Designing a minibinder against a Bradyrhizobium DUF4440 protein

The target was a DUF4440 domain-containing protein from an unclassified Bradyrhizobium: MRNLAAAMTIVISLSAPALAQKAEIDANNAKWLELFNKGDFSGIASLYSADAIALPPGSSMVQGRTAIEAMWKSMAEQVTDPKLTTLDVKPLGSSAAREIGTFILKTKGASPQEVTGKYVVVWEKVGEDWKLTTDIWNDGK

The starting design was a helical minibinder of 82 residues: MFFGFFMRIFERALDEYAKNKGGIPEEEVEFRFYDFMNVMVSKNPRLKRLLKRFKKRQEREGKFNRRRAKRFMRRMARIAEQ

Predicted structure:
Amino acid sequence: MRNLAAAMTIVISLSAPALAQKAEIDANNAKWLELFNKGDFSGIASLYSADAIALPPGSSMVQGRTAIEAMWKSMAEQVTDPKLTTLDVKPLGSSAAREIGTFILKTKGASPQEVTGKYVVVWEKVGEDWKLTTDIWNDGK
Amino acid sequence: MFFGFFMRIFERALDEYAKNKGGIPEEEVEFRFYDFMNVMVSKNPRLKRLLKRFKKRQEREGKFNRRRAKRFMRRMARIAEQ
């Protein structure tokens, strides 16, 4: 009665695209961390699509690479030592994915405060590259 | 740009410092407050002036007051968002 072959086929089909997309997202998140630590905010902006939107907590919506570059440069004036952890990657077809993750940052100063939060981002394949198109985050777990 | 976000985070930290987290000395709470605020205002001359005036007022009125500090932080966040 039970069809194990059909169940295994479904699992294999669903997991293969998710694993490929997750690998690309993991690589891009590692690159984001490297670029942030180098202070390369134009490099960070290039990880976003040209018309990308960021939704930072308690601030106006930020649209486009130039504004996003300025946003991260401003962020880096207050914080350092970012850490990102991907919790889930959900395919939205073959050329888009939604990532949920968490972050840890430290405020600058003699008495750093640990800042923890969570994010939802949408990635889209643009040409051969995966780009951030929507990026929202806030504090807390 | 992220002023309000960091103000809310530090406002909670002030509450934790004052409660059962260890009851750190008021002098230490005051130090951490000004250390944080100096970082946050470092690129904004208007906010720097406001922080300096707040500090002078606190010095005239006696010891550091956590409730006044929190109210001041909320005011700074509103100004920064204008």
């Amino acid at each position: 009665m039970r069809n194990l072959a059909a169940a295994m086929t479904i699992v294999i089909s669903l997991s293969a695209p998710a694993l490929a997309q997750k690998a690309e997202i993991d690589a891009n998140n590692a690159k984001w961390l490297e670029l942030f630590n180098k202070g390369d905010f134009s490099g960070i902006a290039s990880l976003y699509s040209a018309d990308a939107i960021a939704l930072p907590p308690g601030s106006s919506m930020v649209q486009g690479r130039t504004a996003i570059e300025a946003m991260w440069k401003s962020m880096a004036e207050q914080v350092t030592d970012p850490k990102l952890t991907t919790l889930d990657v959900k395919p939205l077809g073959s050329s888009a994915a939604r990532e949920i993750g968490t972050f840890i940052l430290k405020t600058k100063g003699a008495s750093p405060q640990e800042v923890t939060g969570k994010y939802v981002v949408v990635w889209e394949k643009v040409g051969e590259d995966w780009k951030l198109t929507t990026d929202i985050w806030n504090d807390g777990k | 740009m992220f002023f309000g976000f960091f103000m809310r985070i530090f406002e909670r930290a002030l509450d934790e410092y004052a409660k059962n987290k260890g009851g750190i000395p008021e002098e230490e709470v005051e130090f951490r407050f000004y250390d944080f605020m100096n970082v946050m205002v470092s690129k904004n001359p208007r906010l720097k002036r406001l922080l300096k005036r707040f500090k002078k007022r606190q010095e005239r009125e006696g010891k550091f007051n956590r409730r006044r500090a929190k109210r001041f932080m909320r005011r700074m966040a509103r100004i920064a968002e204008q």

The site on the target comprised a loop from P56 to S59, a helix bearing M71, M75 and Q78, strand residues including V115 and D139, and a largely polar loop from T107 to Q113. The binder approached it mainly through its N-terminus and first two helices. Every structure here was predicted, and every effect on binding comes from a calculated score for the interface rather than from a laboratory measurement. Each round was made from, and compared with, the best design so far, called the current lead.

Round 1 introduced D35R in the binder's second helix, where the aspartate lay against target G109 and A110 and hydrogen-bonded to the backbone of A110 and S111. Predicted binding was much weaker. The variant could not be placed reliably on the target, so its contacts were unknown. A short carboxylate can accept hydrogen bonds from backbone amides, a role that a long, positive arginine presumably could not fill.

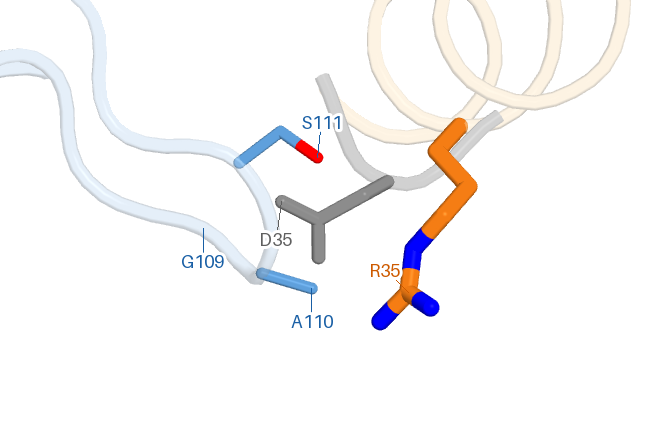
D35R is shown beside target G109, A110 and S111, with the old side chain in gray, the new one in orange and target residues in blue. Each close-up shows one of several predicted models, with close polar atoms joined by dashes; the text goes by what most predictions agree on, which may be fewer bonds.

Round 2 tested F2I in the binder's N-terminal loop, replacing a ring that rested on target P56, M71 and M75. The variant was inferior by the score. No dependable binding geometry emerged, although a branched isoleucine may fit this nonpolar patch less well than a flat ring.

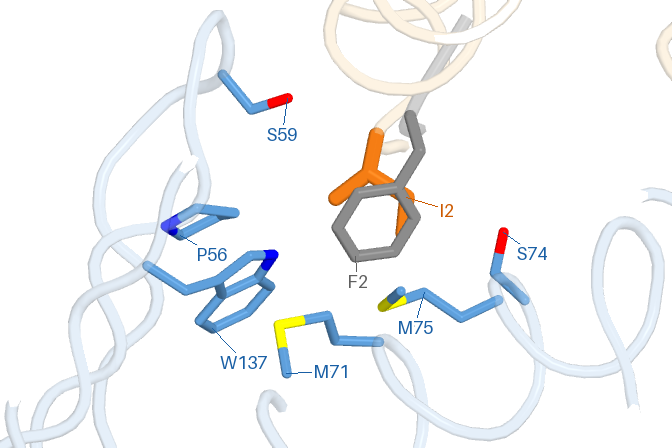
F2I is shown with target P56, M71, M75 and W137.

Round 3 combined F5W/R68K. Binder F5, in the first helix, touched target P57, V115 and D139, while R68, in the fourth, had no lasting contact with the target. The modelled interface improved greatly, and the double mutant became the current lead. W5 kept the old partners, reached target M75, F103 and W137 as well, and hydrogen-bonded to D139, whereas K68 remained out of contact. The indole's larger surface and NH donor offered a likely explanation, but neither mutation was tested alone.

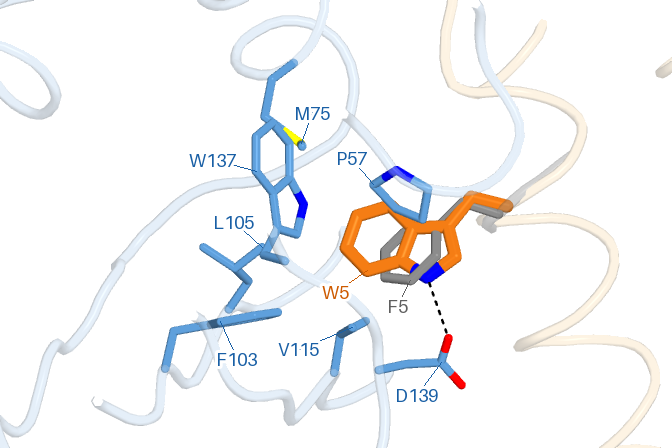
F5W is shown among target P57, M75, F103, V115, W137 and D139.

Round 4 made F2Y/I9V. Binder F2 now contacted target P56, M71, S74, M75 and W137, and I9, in the first helix, met V115 and D139. Predicted affinity decreased. Y2 retained only S74, V9 retained only V115, and binder Y17 lost its hydrogen bond to target Q113. The tyrosine hydroxyl may have been hard to bury, or valine too short, and the paired change could not distinguish these causes.

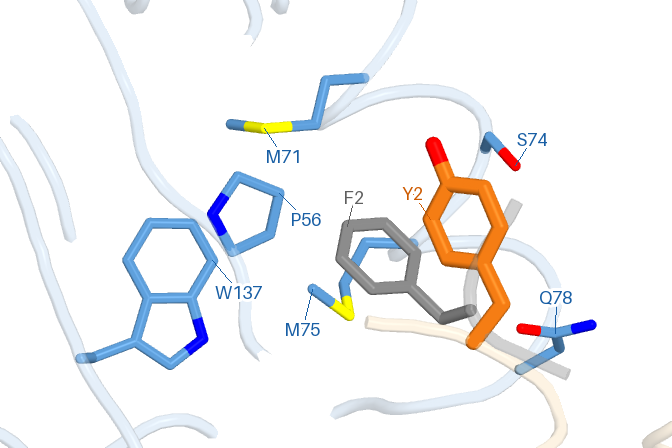
F2Y is shown with target P56, M71, S74, M75 and W137.

In round 5, V39E replaced a second-helix valine that leaned on target K108. Predicted binding was essentially unchanged, and the lead kept its valine. E39 touched target K108 and G109 but formed no salt bridge, suggesting that simply placing an acid near a lysine need not bring a gain.

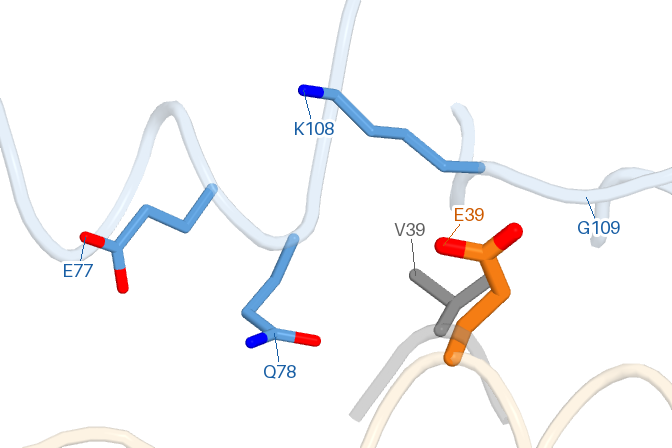
V39E is shown near target E77, Q78, K108 and G109.

Round 6 returned to F2I, this time in the lead containing W5, where F2 spanned target P56, M71, S74, M75 and W137. The mutation was computed to be strongly unfavorable. I2 reached only P56 and M75. Together with round 2, this suggested that hydrophobicity alone was insufficient and that the patch called for the breadth of a phenyl ring.

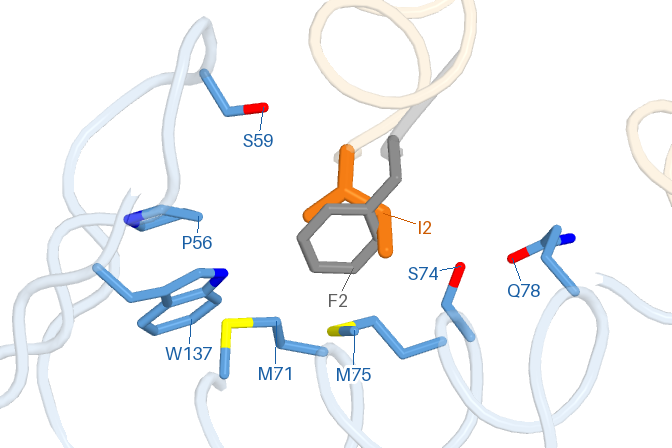
F2I is shown against target P56, M71, S74, M75, Q78 and W137.

Round 7 paired F6L/D35E. Binder F6, in the first helix, lay against target M75, Q78, V79 and T107, while D35 held the backbone of target A110 and S111. Predicted affinity decreased sharply. L6 kept only Q78 and V79, E35 touched A110 without the hydrogen bonds, and binder F2 lost target S74. Leucine covers less surface, and glutamate carries the same charge as aspartate one carbon farther out, so either mutation could have spoiled the fit.

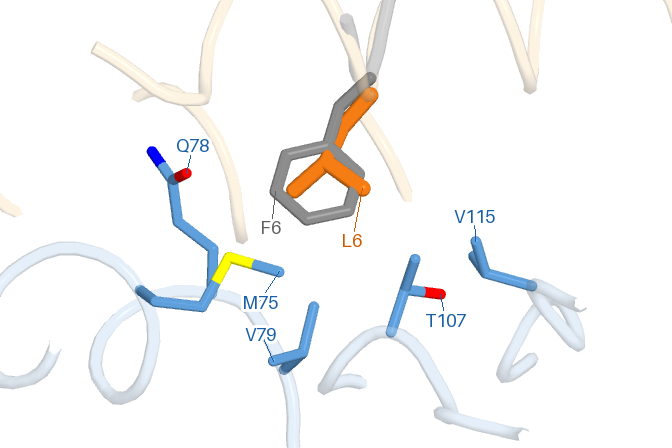
F6L is shown with target M75, Q78, V79, T107 and V115.

Round 8 tried W5F/A13F in the first helix. Binder W5 sat among target P57, M75, F103, V115 and W137 and bonded to D139, whereas A13 only grazed target Q113. The modelled interface deteriorated. F5 gave up M75, F103, W137 and the hydrogen bond, and F13 engaged Q113 no more than alanine had. Binder F31 gained contact with target S111, but Y17 lost its bond to Q113. The result was consistent with a preference for tryptophan at position 5, though A13F may have contributed.

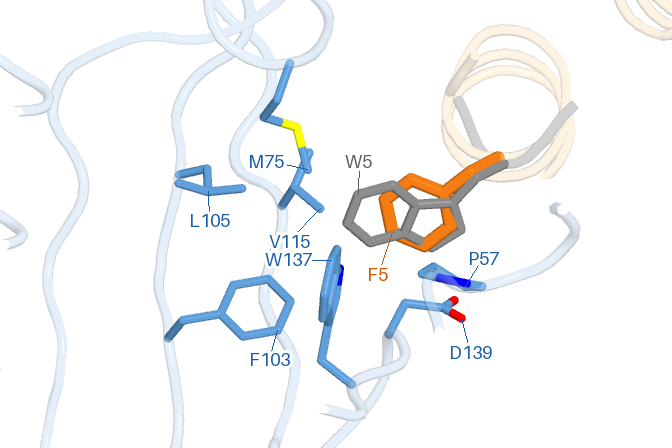
W5F is shown among target P57, M75, F103, V115, W137 and D139.

Round 9 made R75K in the binder's fourth helix, at a position with no persistent target contact. The variant was about equal by the score and was not carried forward. K75 also stayed clear of the target, as might be expected for a conservative exchange outside the interface, although binder F31 again met target S111.

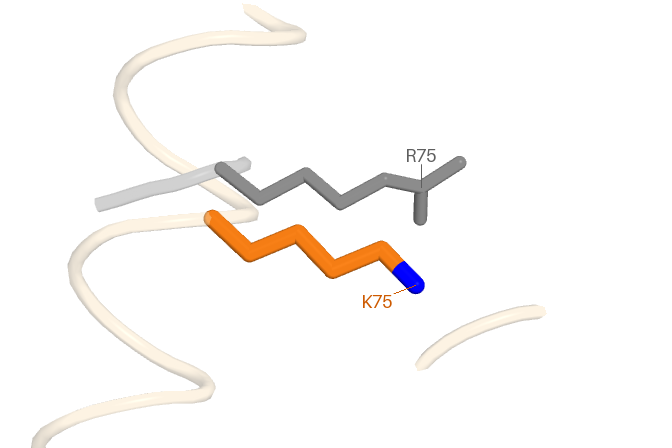
R75K is shown on the binder, with no target residue near enough to draw.

In round 10, W5I alone replaced the indole that bonded to target D139 and contacted the surrounding nonpolar residues. Predicted binding was far weaker, and the arrangement of the complex was uncertain. Isoleucine has neither a broad ring nor a side-chain hydrogen-bond donor, and the lead probably depended on one or both.

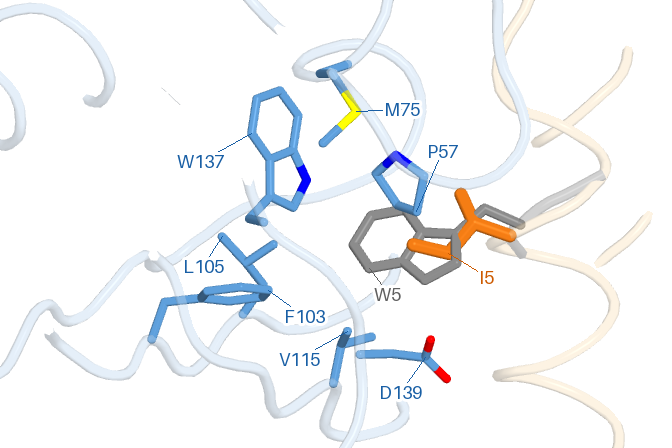
W5I is shown with target P57, M75, F103, V115, W137 and D139.

Round 11 introduced A13R at the first-helix alanine that just brushed target Q113. Predicted affinity increased substantially, making this variant the current lead. R13 hydrogen-bonded to Q113 and to the backbone of target E114. In the second helix, binder F31 came against target S111, and F36 and M40 against T107. Arginine's reach and donor groups probably suited this polar edge in a way that alanine and phenylalanine could not.

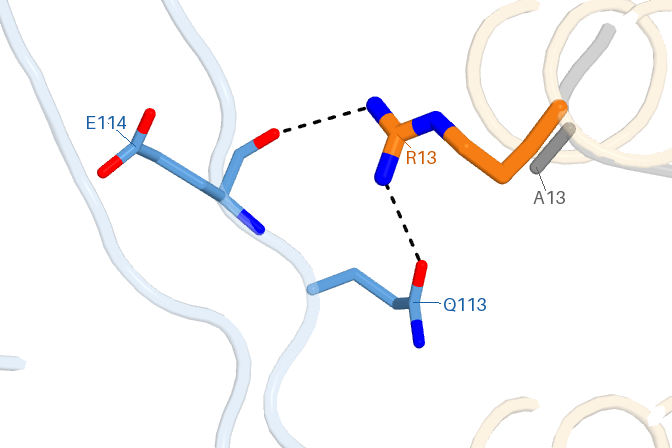
A13R is shown beside target Q113 and E114.

Round 12 tested F10R, one helical turn away, where the binder's phenylalanine rested on target Q113. This variant was markedly inferior by the score. R10 still touched Q113, but binder F36 and M40 both lost target T107. The ring may therefore have helped to seat the second helix, beyond its direct contact with the target.

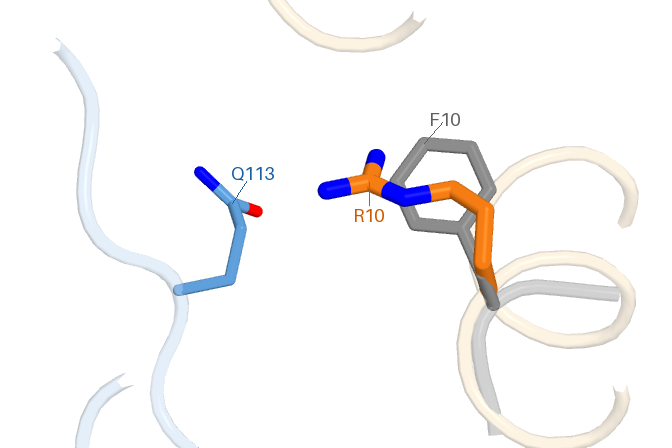
F10R is shown beside target Q113.

Round 13 combined F2M/W5H, changing neighboring binder rings that shared target M75 and W137, with F2 also touching P56, M71 and S74 and W5 bonding to D139. The modelled interface deteriorated severely. M2 gained target P57 but lost M71 and S74, while H5 kept only P57 and D139, without the hydrogen bond. Binder D35 also lost its packing against target S111. A flexible chain and a smaller ring probably filled the site less completely, though their separate costs were unknown.

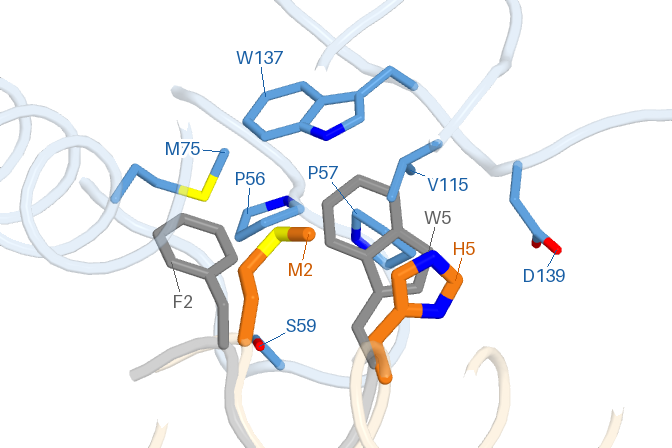
F2M/W5H is shown with target P56, P57, M75, V115, W137 and D139.

Round 14 made V39L at the binder valine next to target K108. Predicted binding was weaker. L39 preserved that contact and binder F6 gained target V115, but F36 and M40 parted from target T107. Leucine's shape may have disturbed the second helix. Length alone was an unlikely cause, since glutamate had been tolerated in the earlier lead.

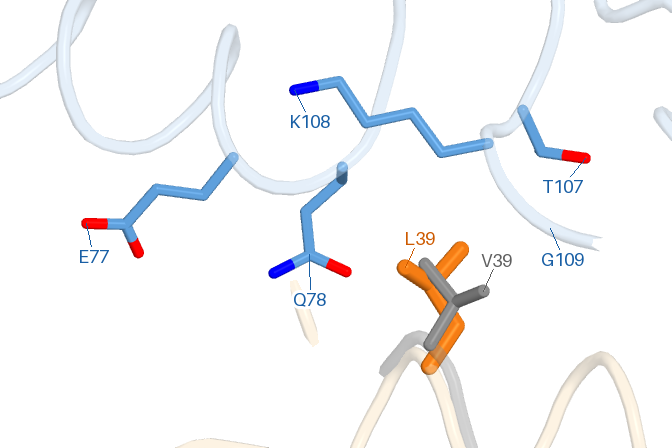
V39L is shown near target Q78, T107, K108 and G109.

In round 15, F10N/R13K altered the binder ring that lay on target Q113 and the arginine that bonded to Q113 and the E114 backbone. The pair was computed to be unfavorable. N10 made no sustained contact, K13 kept the backbone bond but merely touched Q113, and binder M40 lost target T107. Either mutation could have been responsible, and the contacts did not explain why the penalty was smaller than for F10R.

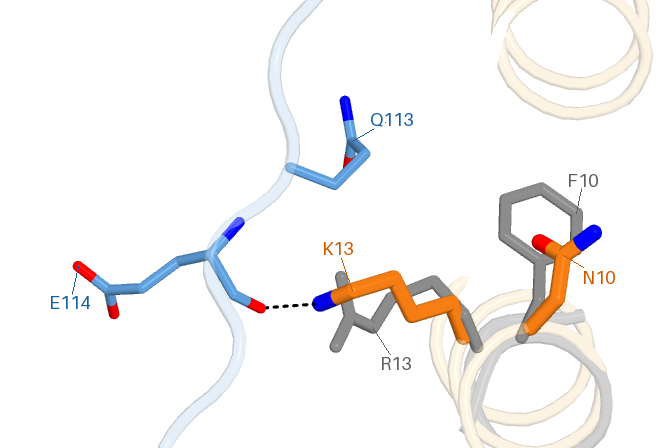
F10N/R13K is shown with target Q113 and E114.

Round 16 paired R8L/F36I. Binder R8, in the first helix, skimmed target P57 and G58, and F36, in the second, rested on T107. A large decrease in predicted affinity followed. L8 had no stable partner, and I36 met target Q113 instead of T107. Binder F10 gained T107 and V39 gained target Q78, while F2, I9 and M40 lost target S74, V115 and T107, respectively. Such scattered changes suggested a shift across the interface that could not be assigned to either mutation.

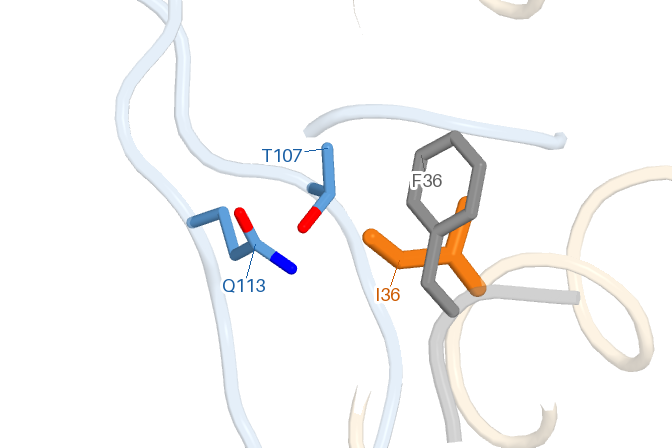
F36I is shown with target T107 and Q113.

Round 17 tried F10I, again replacing the binder ring that lay against target Q113. The mutation was computed to be highly unfavorable. I10 scarcely reached Q113, binder Y17 lost its hydrogen bond to that residue, and M40 lost target T107. Every variant altered at position 10 had lost this last contact, supporting the inference that the ring organized its neighbors.

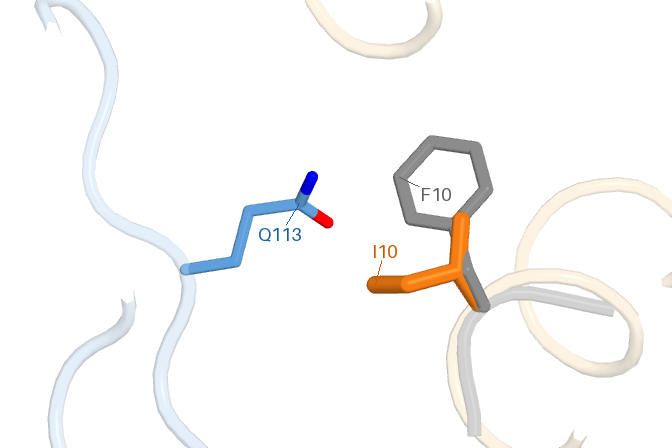
F10I is shown beside target Q113.

Round 18 made F6S/R8T in the first helix, where binder F6 contacted target M75, Q78 and V79 and R8 lightly touched P57 and G58. The variant was far inferior by the score, and no trustworthy placement on the target was obtained. Exchanging a large nonpolar ring for serine was a plausible cause, but an effect of R8T could not be excluded.

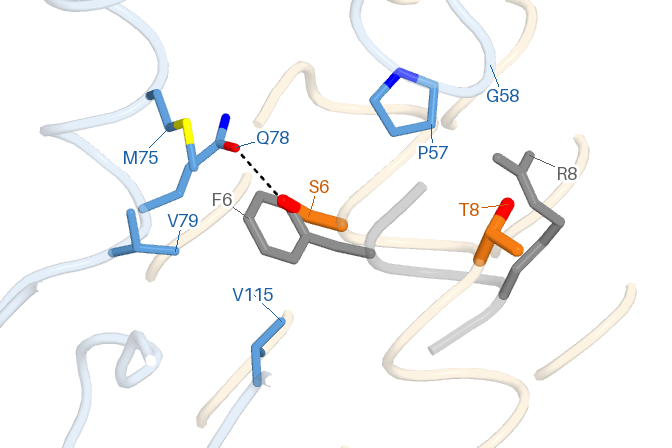
F6S/R8T is shown with target P57, G58, M75, Q78 and V79.

The best design overall was the lead from round 11, which carried F5W/A13R/R68K. It was far superior to the starting design by the score, and its interface was predicted with confidence.

Its sequence was: MFFGWFMRIFERRLDEYAKNKGGIPEEEVEFRFYDFMNVMVSKNPRLKRLLKRFKKRQEREGKFNRRKAKRFMRRMARIAEQ

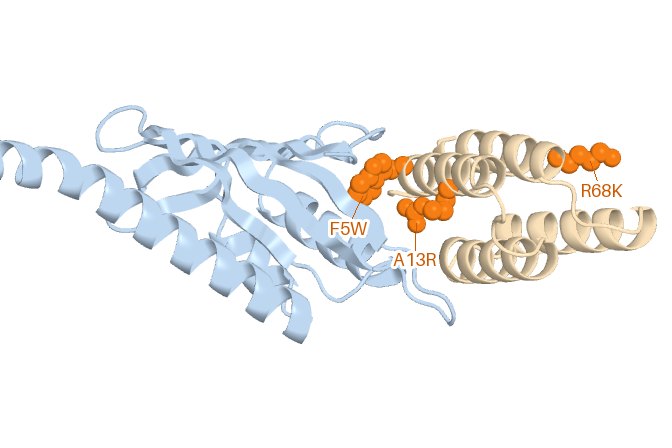
The final complex is shown with the target in pale blue, the binder in pale orange and the side chains that differ from the start as orange spheres.

Against this target, the predictions favor an aromatic cluster near the binder's N-terminus. Phenylalanine at position 2 covers the target patch around P56, M71 and M75, and tryptophan at position 5 reaches F103 and W137 while bonding to D139. Binder F6 and I9 extend this surface, although both were changed only alongside other mutations. Phenylalanine is also favored at position 10, where it meets target Q113 and may help hold binder F36 and M40 against target T107.

Around that cluster, the predictions favor polar side chains of suitable reach: arginine at binder position 13 for target Q113 and the E114 backbone, and aspartate at position 35 for the backbone of target A110 and S111. The salt bridge from binder R12 to target D139 and the hydrogen bond from binder Y17 to target Q113 belong to the modelled interface, though neither binder residue was mutated. The computed results argue against isoleucine at binder positions 2, 5 and 10, arginine at 10 or 35, and leucine at 39, and more tentatively against shrinking the other interface rings or lengthening the acid at 35.